# Side-chain replacements in a minibinder against a sugar metabolism regulator

A tryptophan flanked by lysines marked the binding site on a sugar metabolism transcriptional regulator from Pseudomonadota. The binder was a 94-residue miniprotein.

Target sequence: MILSELRDYLKTNQRAALIDLSHRFDADPDALRGMLDKWVAKGKVEKLPQGSPCGGGCCKCDPATTEIYEWVG

Starting binder: SIYDLLERIYEIDERNENVVVWEKGDLVYIDIELEDDTFAEIVFDKKERSVYIKSKEGVIESNKIELLEELLKRLEGKSDKEISKIVKEFIKNN

Predicted structure:
């Protein structure tokens, strides 16, 4: 449920900031990071360099601390 | 047993790149990418001993974890392509 919904959202939007995902799914950032890291290990998701732009939306993230993930699989 | 089920789940997670497993509390999530760019999602509840399986082919909800055990036994030692075929047929036939 949460795992497949997170995958589908990221696959559709291509990029998302962890903080935005936390708010969207009303979920602890550490739990979401754990899930995203599973896909990173499988080569389906890439954690972008710090300071990378957020995907498409209005984002109030601090670029220096923003964790951005991209669907690459 | 639950322990045997978990061992099989984590072995497939380690072996197969199209499989992602994530465990939180009593729930085990298994996400399987199929060759037709769709996904099979499995939620295994260790406490309730229940399983939910969903894909484009259908939905299985069961209080019989033996169903999950049967599927996992069929997946053991299989390639990513073989897993995709087996999962699709399993859901279609159940």
């Amino acid at each position: 449920m949460i795992l497949s919904e997170l995958r589908d959202y990221l696959k559709t939007n291509q990029r998302a900031a962890l903080i935005d995902l936390s708010h969207r799914f009303d979920a602890d950032p550490d739990a979401l990071r754990g899930m995203l890291d599973k896909w990173v290990a499988k080569g389906k998701v890439e954690k972008l360099p710090q300071g990378s732009p957020c995907g498409g939306g209005c984002c109030k993230c601090d670029p220096a601390t923003t964790e951005i993930y991209e669907w690459v699989g | 047993s639950i322990y045997d089920l978990l061992e099989r789940i984590y072995e497939i997670d380690e072996r197969n790149e199209n499989v992602v497993v994530w465990e939180k509390g009593d729930l085990v999530y298994i996400d399987i990418e199929l060759e037709d760019d769709t996904f099979a999602e499995i939620v295994f509840d260790k406490k309730e001993r229940s399983v939910y399986i969903k894909s484009k082919e259908g939905v299985i909800e069961s209080n019989k974890i033996e169903l999950l055990e049967e599927l996992l036994k069929r997946l053991e030692g299989k390639s990513d392509k073989e897993i995709s075929k087996i999962v699709k047929e399993f859901i279609k036939n159940n």

That tryptophan, target Trp39, shared a helix with Met35, Lys38 and Lys42. The site also took in the target's N-terminal Met1 and the helix after it, including Leu3, Ser4, Arg7 and Lys11. The binder presented mainly a β-sheet, and the starting design served as the initial running best. All structures and outcomes here came from computational prediction, and none was confirmed by experiment.

## Candidate 1: D31A and F39W

D31A with F39W ranked far lower than the starting design. Binder Asp31 had formed a salt bridge with target Arg7 and touched Leu3, while binder Phe39 lay against target Arg7 and Trp71. The variant could not be placed reliably. Lost charge or added bulk might have been responsible, and neither replacement was kept.

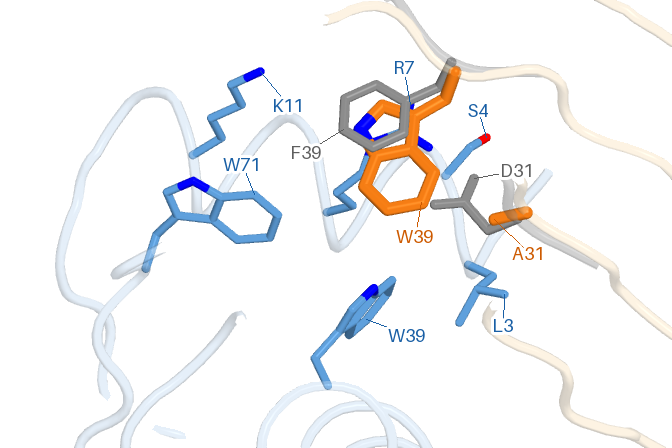
F39W and D31A overlaid on the earlier pose near target Leu3, Arg7 and Trp71, with old side chains gray, new ones orange and target residues blue. Throughout, dashed lines are the polar contacts of just the one model drawn; the discussion ignores those that don't recur across predictions.

## Candidate 2: D13S

Predicted affinity fell with D13S. Asp13, in the binder's first helix, had made salt bridges with target Lys38 and Lys42. Serine, short and neutral, could not supply that charge pairing, which may explain why no dependable pose emerged.

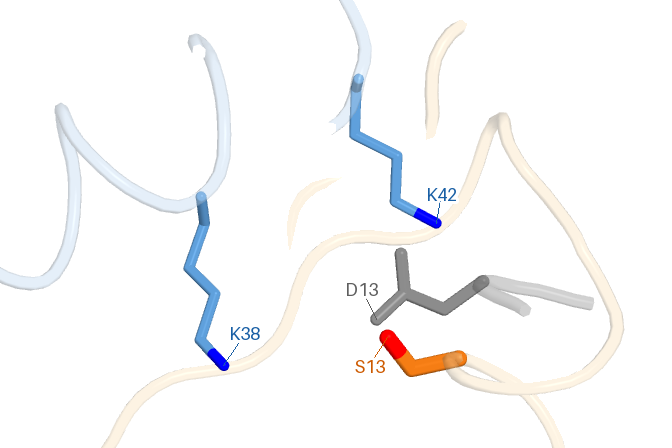
D13S beside target Lys38 and Lys42.

## Candidate 3: D13E and F39Q

D13E together with F39Q ranked higher and became the running best. Binder Glu13 kept the salt bridge to target Lys38 and the backbone hydrogen bond to Lys42, though not the Lys42 salt bridge. On the binder's third strand, Gln39 gave up phenylalanine's contact with target Trp71, lay against Ser4 and Arg7, and hydrogen-bonded to Arg7 and Asp8. An amide both donates and accepts hydrogen bonds, which plausibly suited this mixed-charge patch, but the gain belonged to the pair.

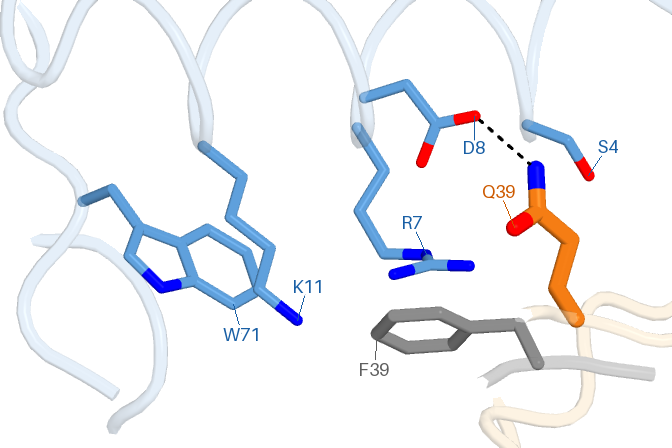
F39Q among target Ser4, Arg7, Asp8, Lys11 and Trp71.

## Candidate 4: V20W and Q39E

With V20W and Q39E, predicted affinity fell sharply. Binder Val20, on the first strand, had rested against target Lys38, Trp39 and Lys42; tryptophan kept these contacts and reached Lys44. Binder Glu39 formed a salt bridge with target Arg7 but lost the hydrogen bond to Asp8, and binder Asp31 lost its contact with target Leu3. Crowding by the indole or an acid too near target Asp8 could have outweighed the additions.

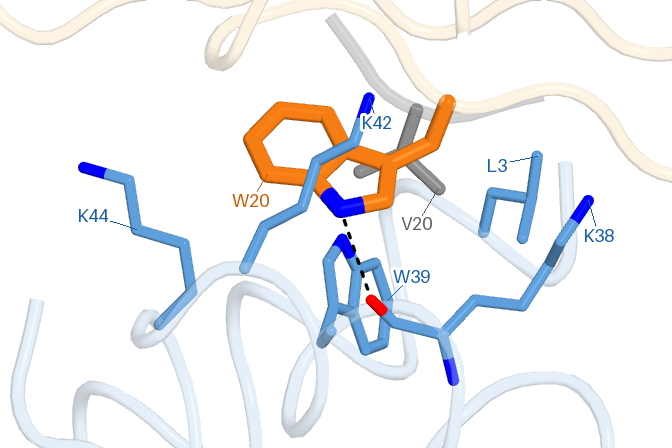
V20W near target Lys38, Trp39, Lys42 and Lys44.

## Candidate 5: V21W and E41R

The combination of V21W and E41R ranked far lower. Binder Val21 had made a backbone hydrogen bond to target Lys38, and binder Glu41 had hydrogen-bonded to the backbone of target Met1 and touched Ser4. The variant's position was too uncertain to read contacts from. Arginine may have been unwelcome beside the target's amino terminus, although the tryptophan could also have interfered.

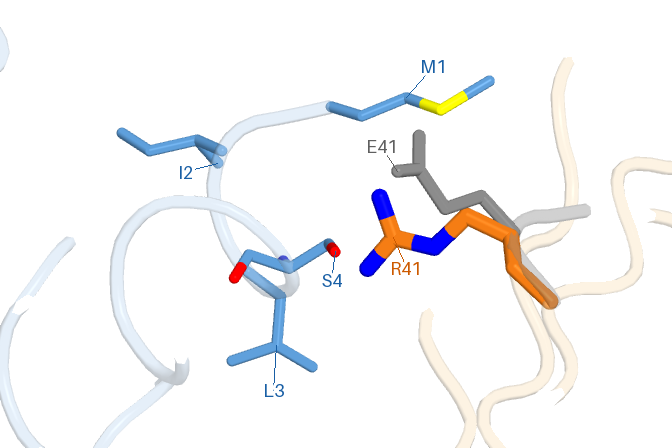
E41R beside target Met1, Ile2, Leu3 and Ser4.

## Candidate 6: E13Y and D37W

Predicted affinity dropped steeply for E13Y with D37W. Binder Glu13 had paired with target Lys38, and binder Asp37 with target Lys11. Both acids became bulky, neutral aromatics, and no reliable complex was predicted, consistent with a need for negative charge opposite at least one of these lysines.

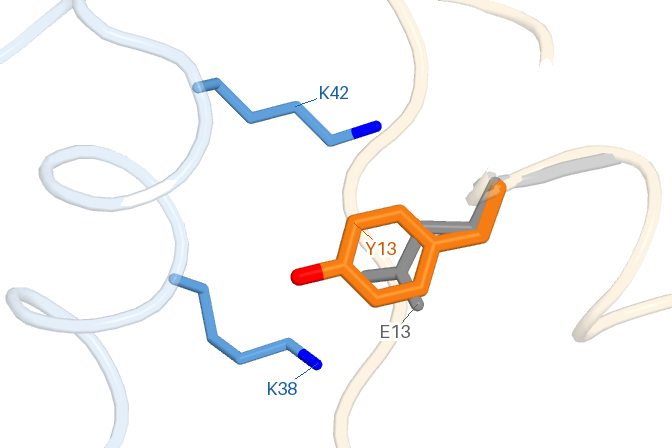
E13Y overlaid on the earlier pose beside target Lys38 and Lys42.

## Candidate 7: D31Q

D31Q raised predicted affinity and was carried forward as the running best. Asp31, on the binder's second strand, had touched target Leu3, hydrogen-bonded to Ser4 and formed a salt bridge with Arg7. Glutamine retained only the Leu3 contact.

Its neighbours adjusted, however. Binder Glu33 switched from target Lys11 to Arg7, and binder Glu41 gained a hydrogen bond to the backbone of target Leu3. Removing one acid from a cluster may have let the others settle into better positions.

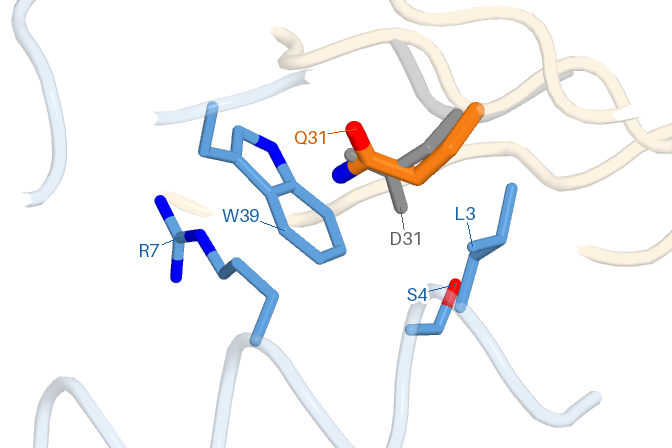
D31Q among target Leu3, Ser4, Arg7 and Trp39.

## Candidate 8: K54Q

K54Q left the ranking about the same and was not adopted. On the binder's fourth strand, both lysine and glutamine lay against target Met1, suggesting that this contact did not require a charge. A new hydrogen bond from binder Gln39 to target Ser4 brought no evident benefit.

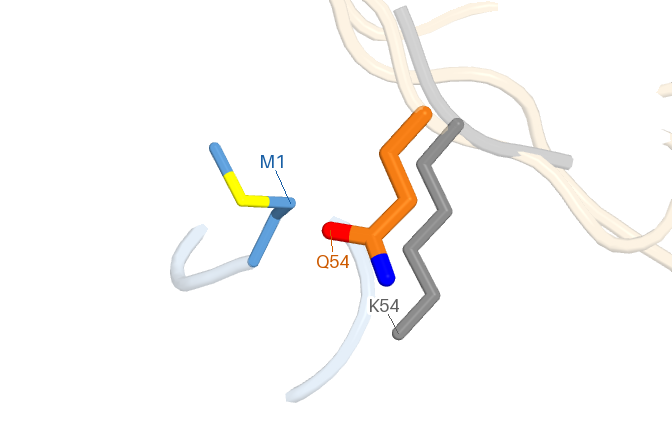
K54Q beside target Met1.

## Candidate 9: E33T and E41A

A large fall in predicted affinity followed E33T with E41A. Binder Glu33 had held target Arg7, while binder Glu41 had hydrogen-bonded to the backbone of target Leu3 and Ser4 and to the Ser4 side chain. The shorter, neutral residues gave no trustworthy pose, and the pairing left their separate costs unknown.

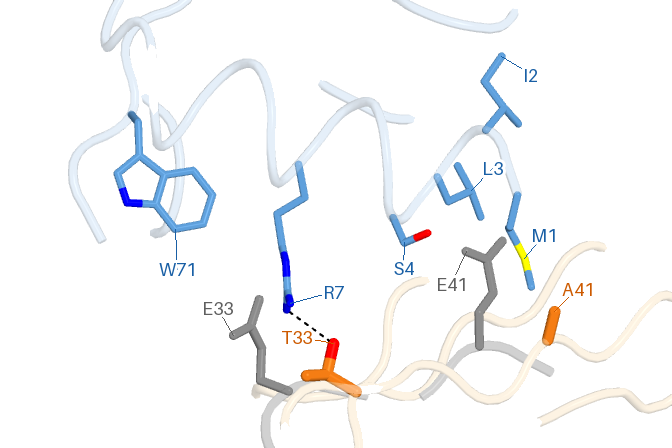
E41A and E33T with target Met1, Leu3, Ser4 and Arg7.

## Candidate 10: E41M

E41M alone ranked far below the running best. Methionine still touched target Leu3 and Ser4 but made none of glutamate's hydrogen bonds. Binder Trp22 also lost target Leu3 and Ala31, and binder Tyr29 lost target Ile2. Backbone NH groups at the start of a helix lack partners within it, so the carboxylate had probably capped the target helix, a job a hydrophobic chain could not do.

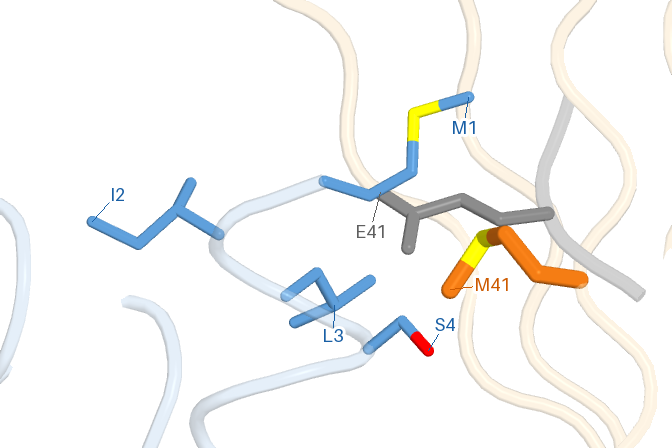
E41M beside target Met1, Ile2, Leu3 and Ser4.

## Candidate 11: W22M and D37E

Predicted affinity was much lower with W22M and D37E. Binder Trp22 had covered target Leu3, Ala31 and Met35, and binder Asp37 had paired with target Lys11. The variant could not be docked with confidence. Because D37E preserved the charge, losing the broad indole seemed the likelier cause, though neither replacement was tested alone.

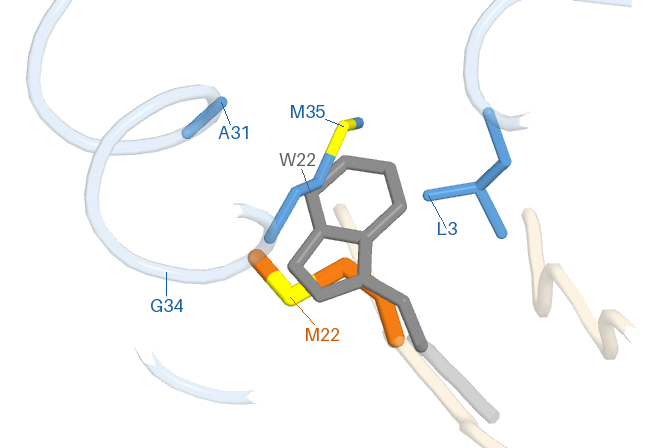
W22M near target Leu3, Ala31, Gly34 and Met35.

## Candidate 12: E17I and Q31F

E17I plus Q31F ranked lower. Binder loop position 17 only grazed target Lys42 and Lys44, before and after. Binder Phe31 spread beyond target Leu3 to Ser4, Arg7 and Trp39, while binder Trp22 lost its Leu3 contact. The ring may have crowded an existing interaction, but the loop replacement could have contributed too.

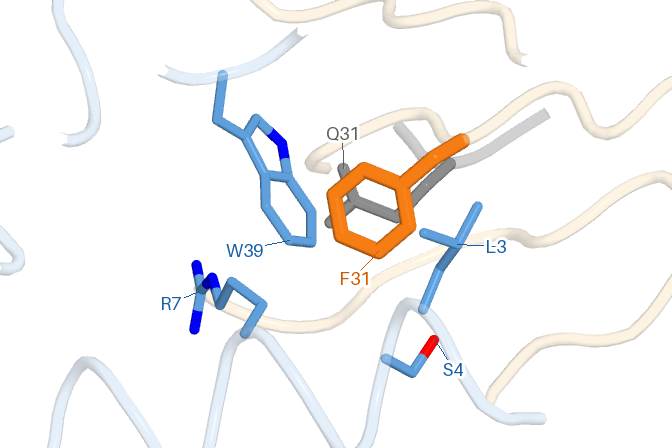
Q31F among target Leu3, Ser4, Arg7 and Trp39.

## Candidate 13: E41Q

With E41Q, predicted affinity fell a long way. Glutamine kept contact with target Met1 and the hydrogen bond to Ser4 but lost the bonds to the target backbone. Binder Trp22 and Tyr29 both left target Leu3. Since glutamine nearly matches glutamate in shape, this pointed to the carboxylate itself, in agreement with the methionine, alanine and arginine variants.

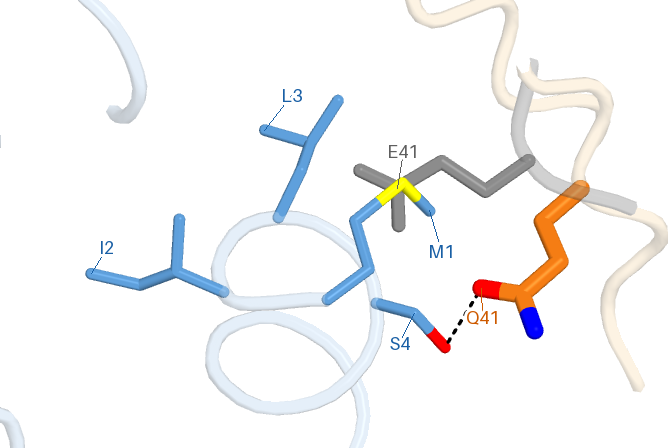
E41Q beside target Met1, Ile2, Leu3 and Ser4.

## Candidate 14: D4K and T38S

The pair D4K and T38S ranked higher, and both replacements entered the running best. Neither binder position, 4 in the first helix or 38 in the third strand, touched the target consistently before or after. The contacts did not explain the gain.

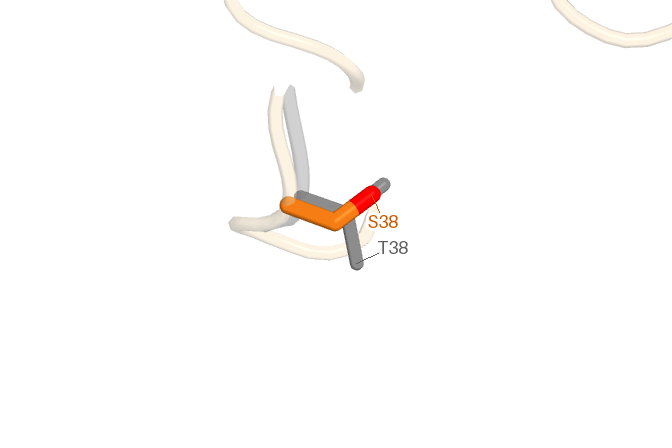
T38S, with no target residue close enough to be drawn.

## Candidate 15: E13N

E13N ranked far lower. Asparagine hydrogen-bonded to target Lys42, but the salt bridge to Lys38 disappeared, as did binder Val21's backbone hydrogen bond to that lysine. Alongside the serine and tyrosine variants, this suggested that binder position 13 needed a negative charge, for which polarity was no substitute.

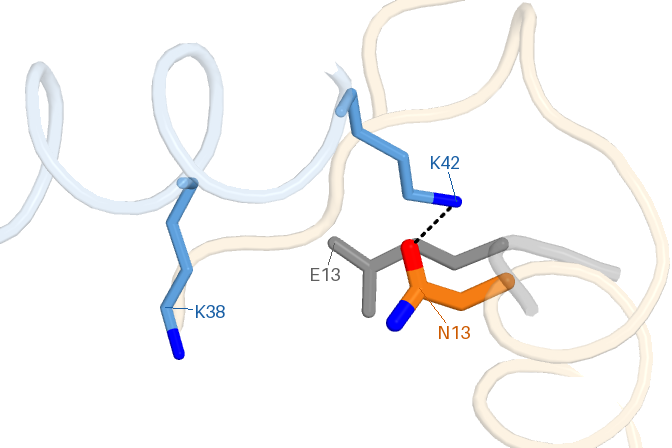
E13N beside target Lys38 and Lys42.

## Candidate 16: V21D and A40S

Predicted affinity declined sharply with V21D and A40S. Binder position 21 kept its backbone hydrogen bond to target Lys38, and position 40 still had no steady target contact. Yet binder Trp22 and Glu41 both lost hold of target Leu3. Aspartate suits β-strands poorly, and either polar replacement might have unsettled the sheet.

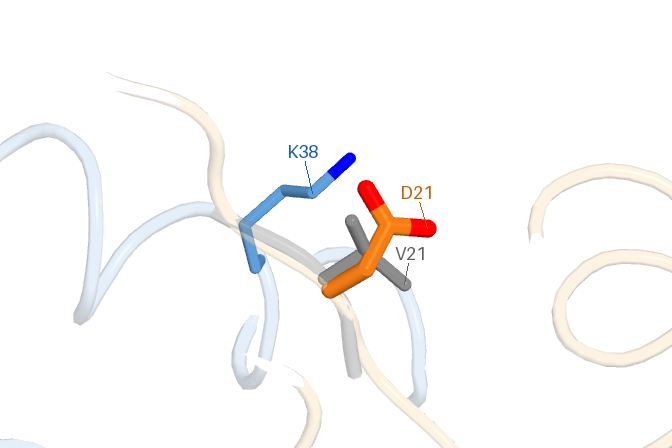
V21D beside target Lys38.

## Candidate 17: E33W and Y52L

E33W with Y52L fell well below the running best in rank. Binder Trp33 touched target Arg7, Trp39, Lys44 and Trp71 but sacrificed the Arg7 salt bridge. On the binder's fourth strand, Leu52 lost tyrosine's contact with target Met1, and binder Trp22 again left target Leu3. The wider aromatic contact apparently could not offset these losses.

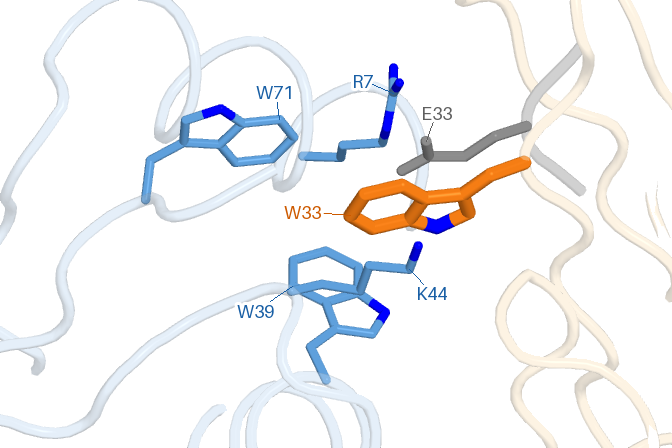
E33W among target Arg7, Trp39, Lys44 and Trp71.

## Candidate 18: E33A

E33A by itself lowered predicted affinity greatly. Alanine removed the carboxylate that had paired with target Arg7, and no reliable pose remained. This isolated the importance of binder Glu33 and suggested that its loss had also hurt the threonine and tryptophan variants.

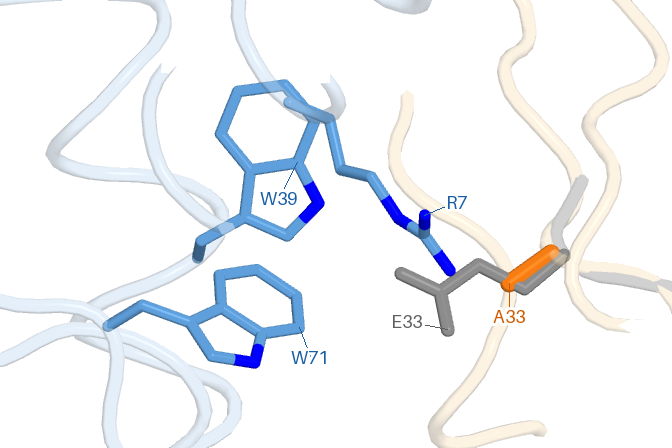
E33A overlaid on the earlier pose near target Arg7, Trp39 and Trp71.

## The resulting design

Candidate 14 was the overall best, carrying D4K, D13E, D31Q, T38S and F39Q. It ranked far higher than the starting design, with a confidently predicted interface.

Final binder: SIYKLLERIYEIEERNENVVVWEKGDLVYIQIELEDDSQAEIVFDKKERSVYIKSKEGVIESNKIELLEELLKRLEGKSDKEISKIVKEFIKNN

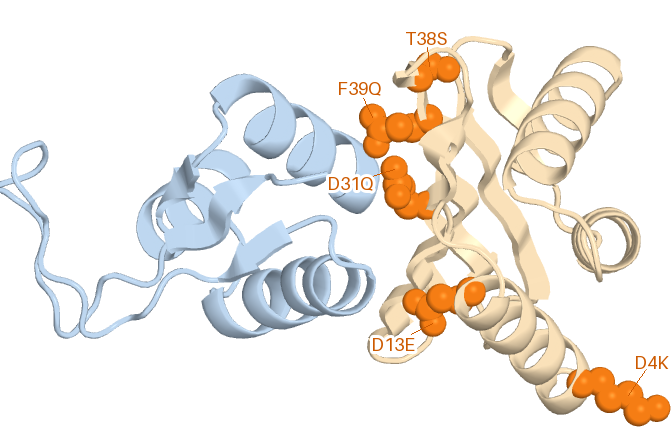
The whole final complex, with the target pale blue, the binder pale orange and side chains that differ from the start as orange spheres.

## What this target wanted from a binder

The predictions favored acids at specific binder positions: Glu41 at the backbone of target Ile2, Leu3 and Ser4, Glu33 opposite target Arg7, and an acid at 13 opposite target Lys38. Each had support from single replacements. Binder Asp37, opposite target Lys11, was changed only in pairs, so its role was less certain.

Between these acids, the predictions favored glutamine at binder position 31, beside target Leu3, and, less conclusively, at 39, near target Ser4, Arg7 and Asp8. Hydrophobic contact came from binder Trp22 and Tyr29 around target Leu3, Val20 against target Trp39, and Val43 and Tyr52 against target Met1. Backbone hydrogen bonds from binder Asn16, Val19 and Val21 engaged target Lys42 and Lys38.

The predictions argued against neutralizing the key acids, even with similar amides, and against disturbing the contacts around target Leu3. Every candidate that introduced a large aromatic ranked lower, although each carried a second replacement. Broader contact did not by itself raise predicted affinity.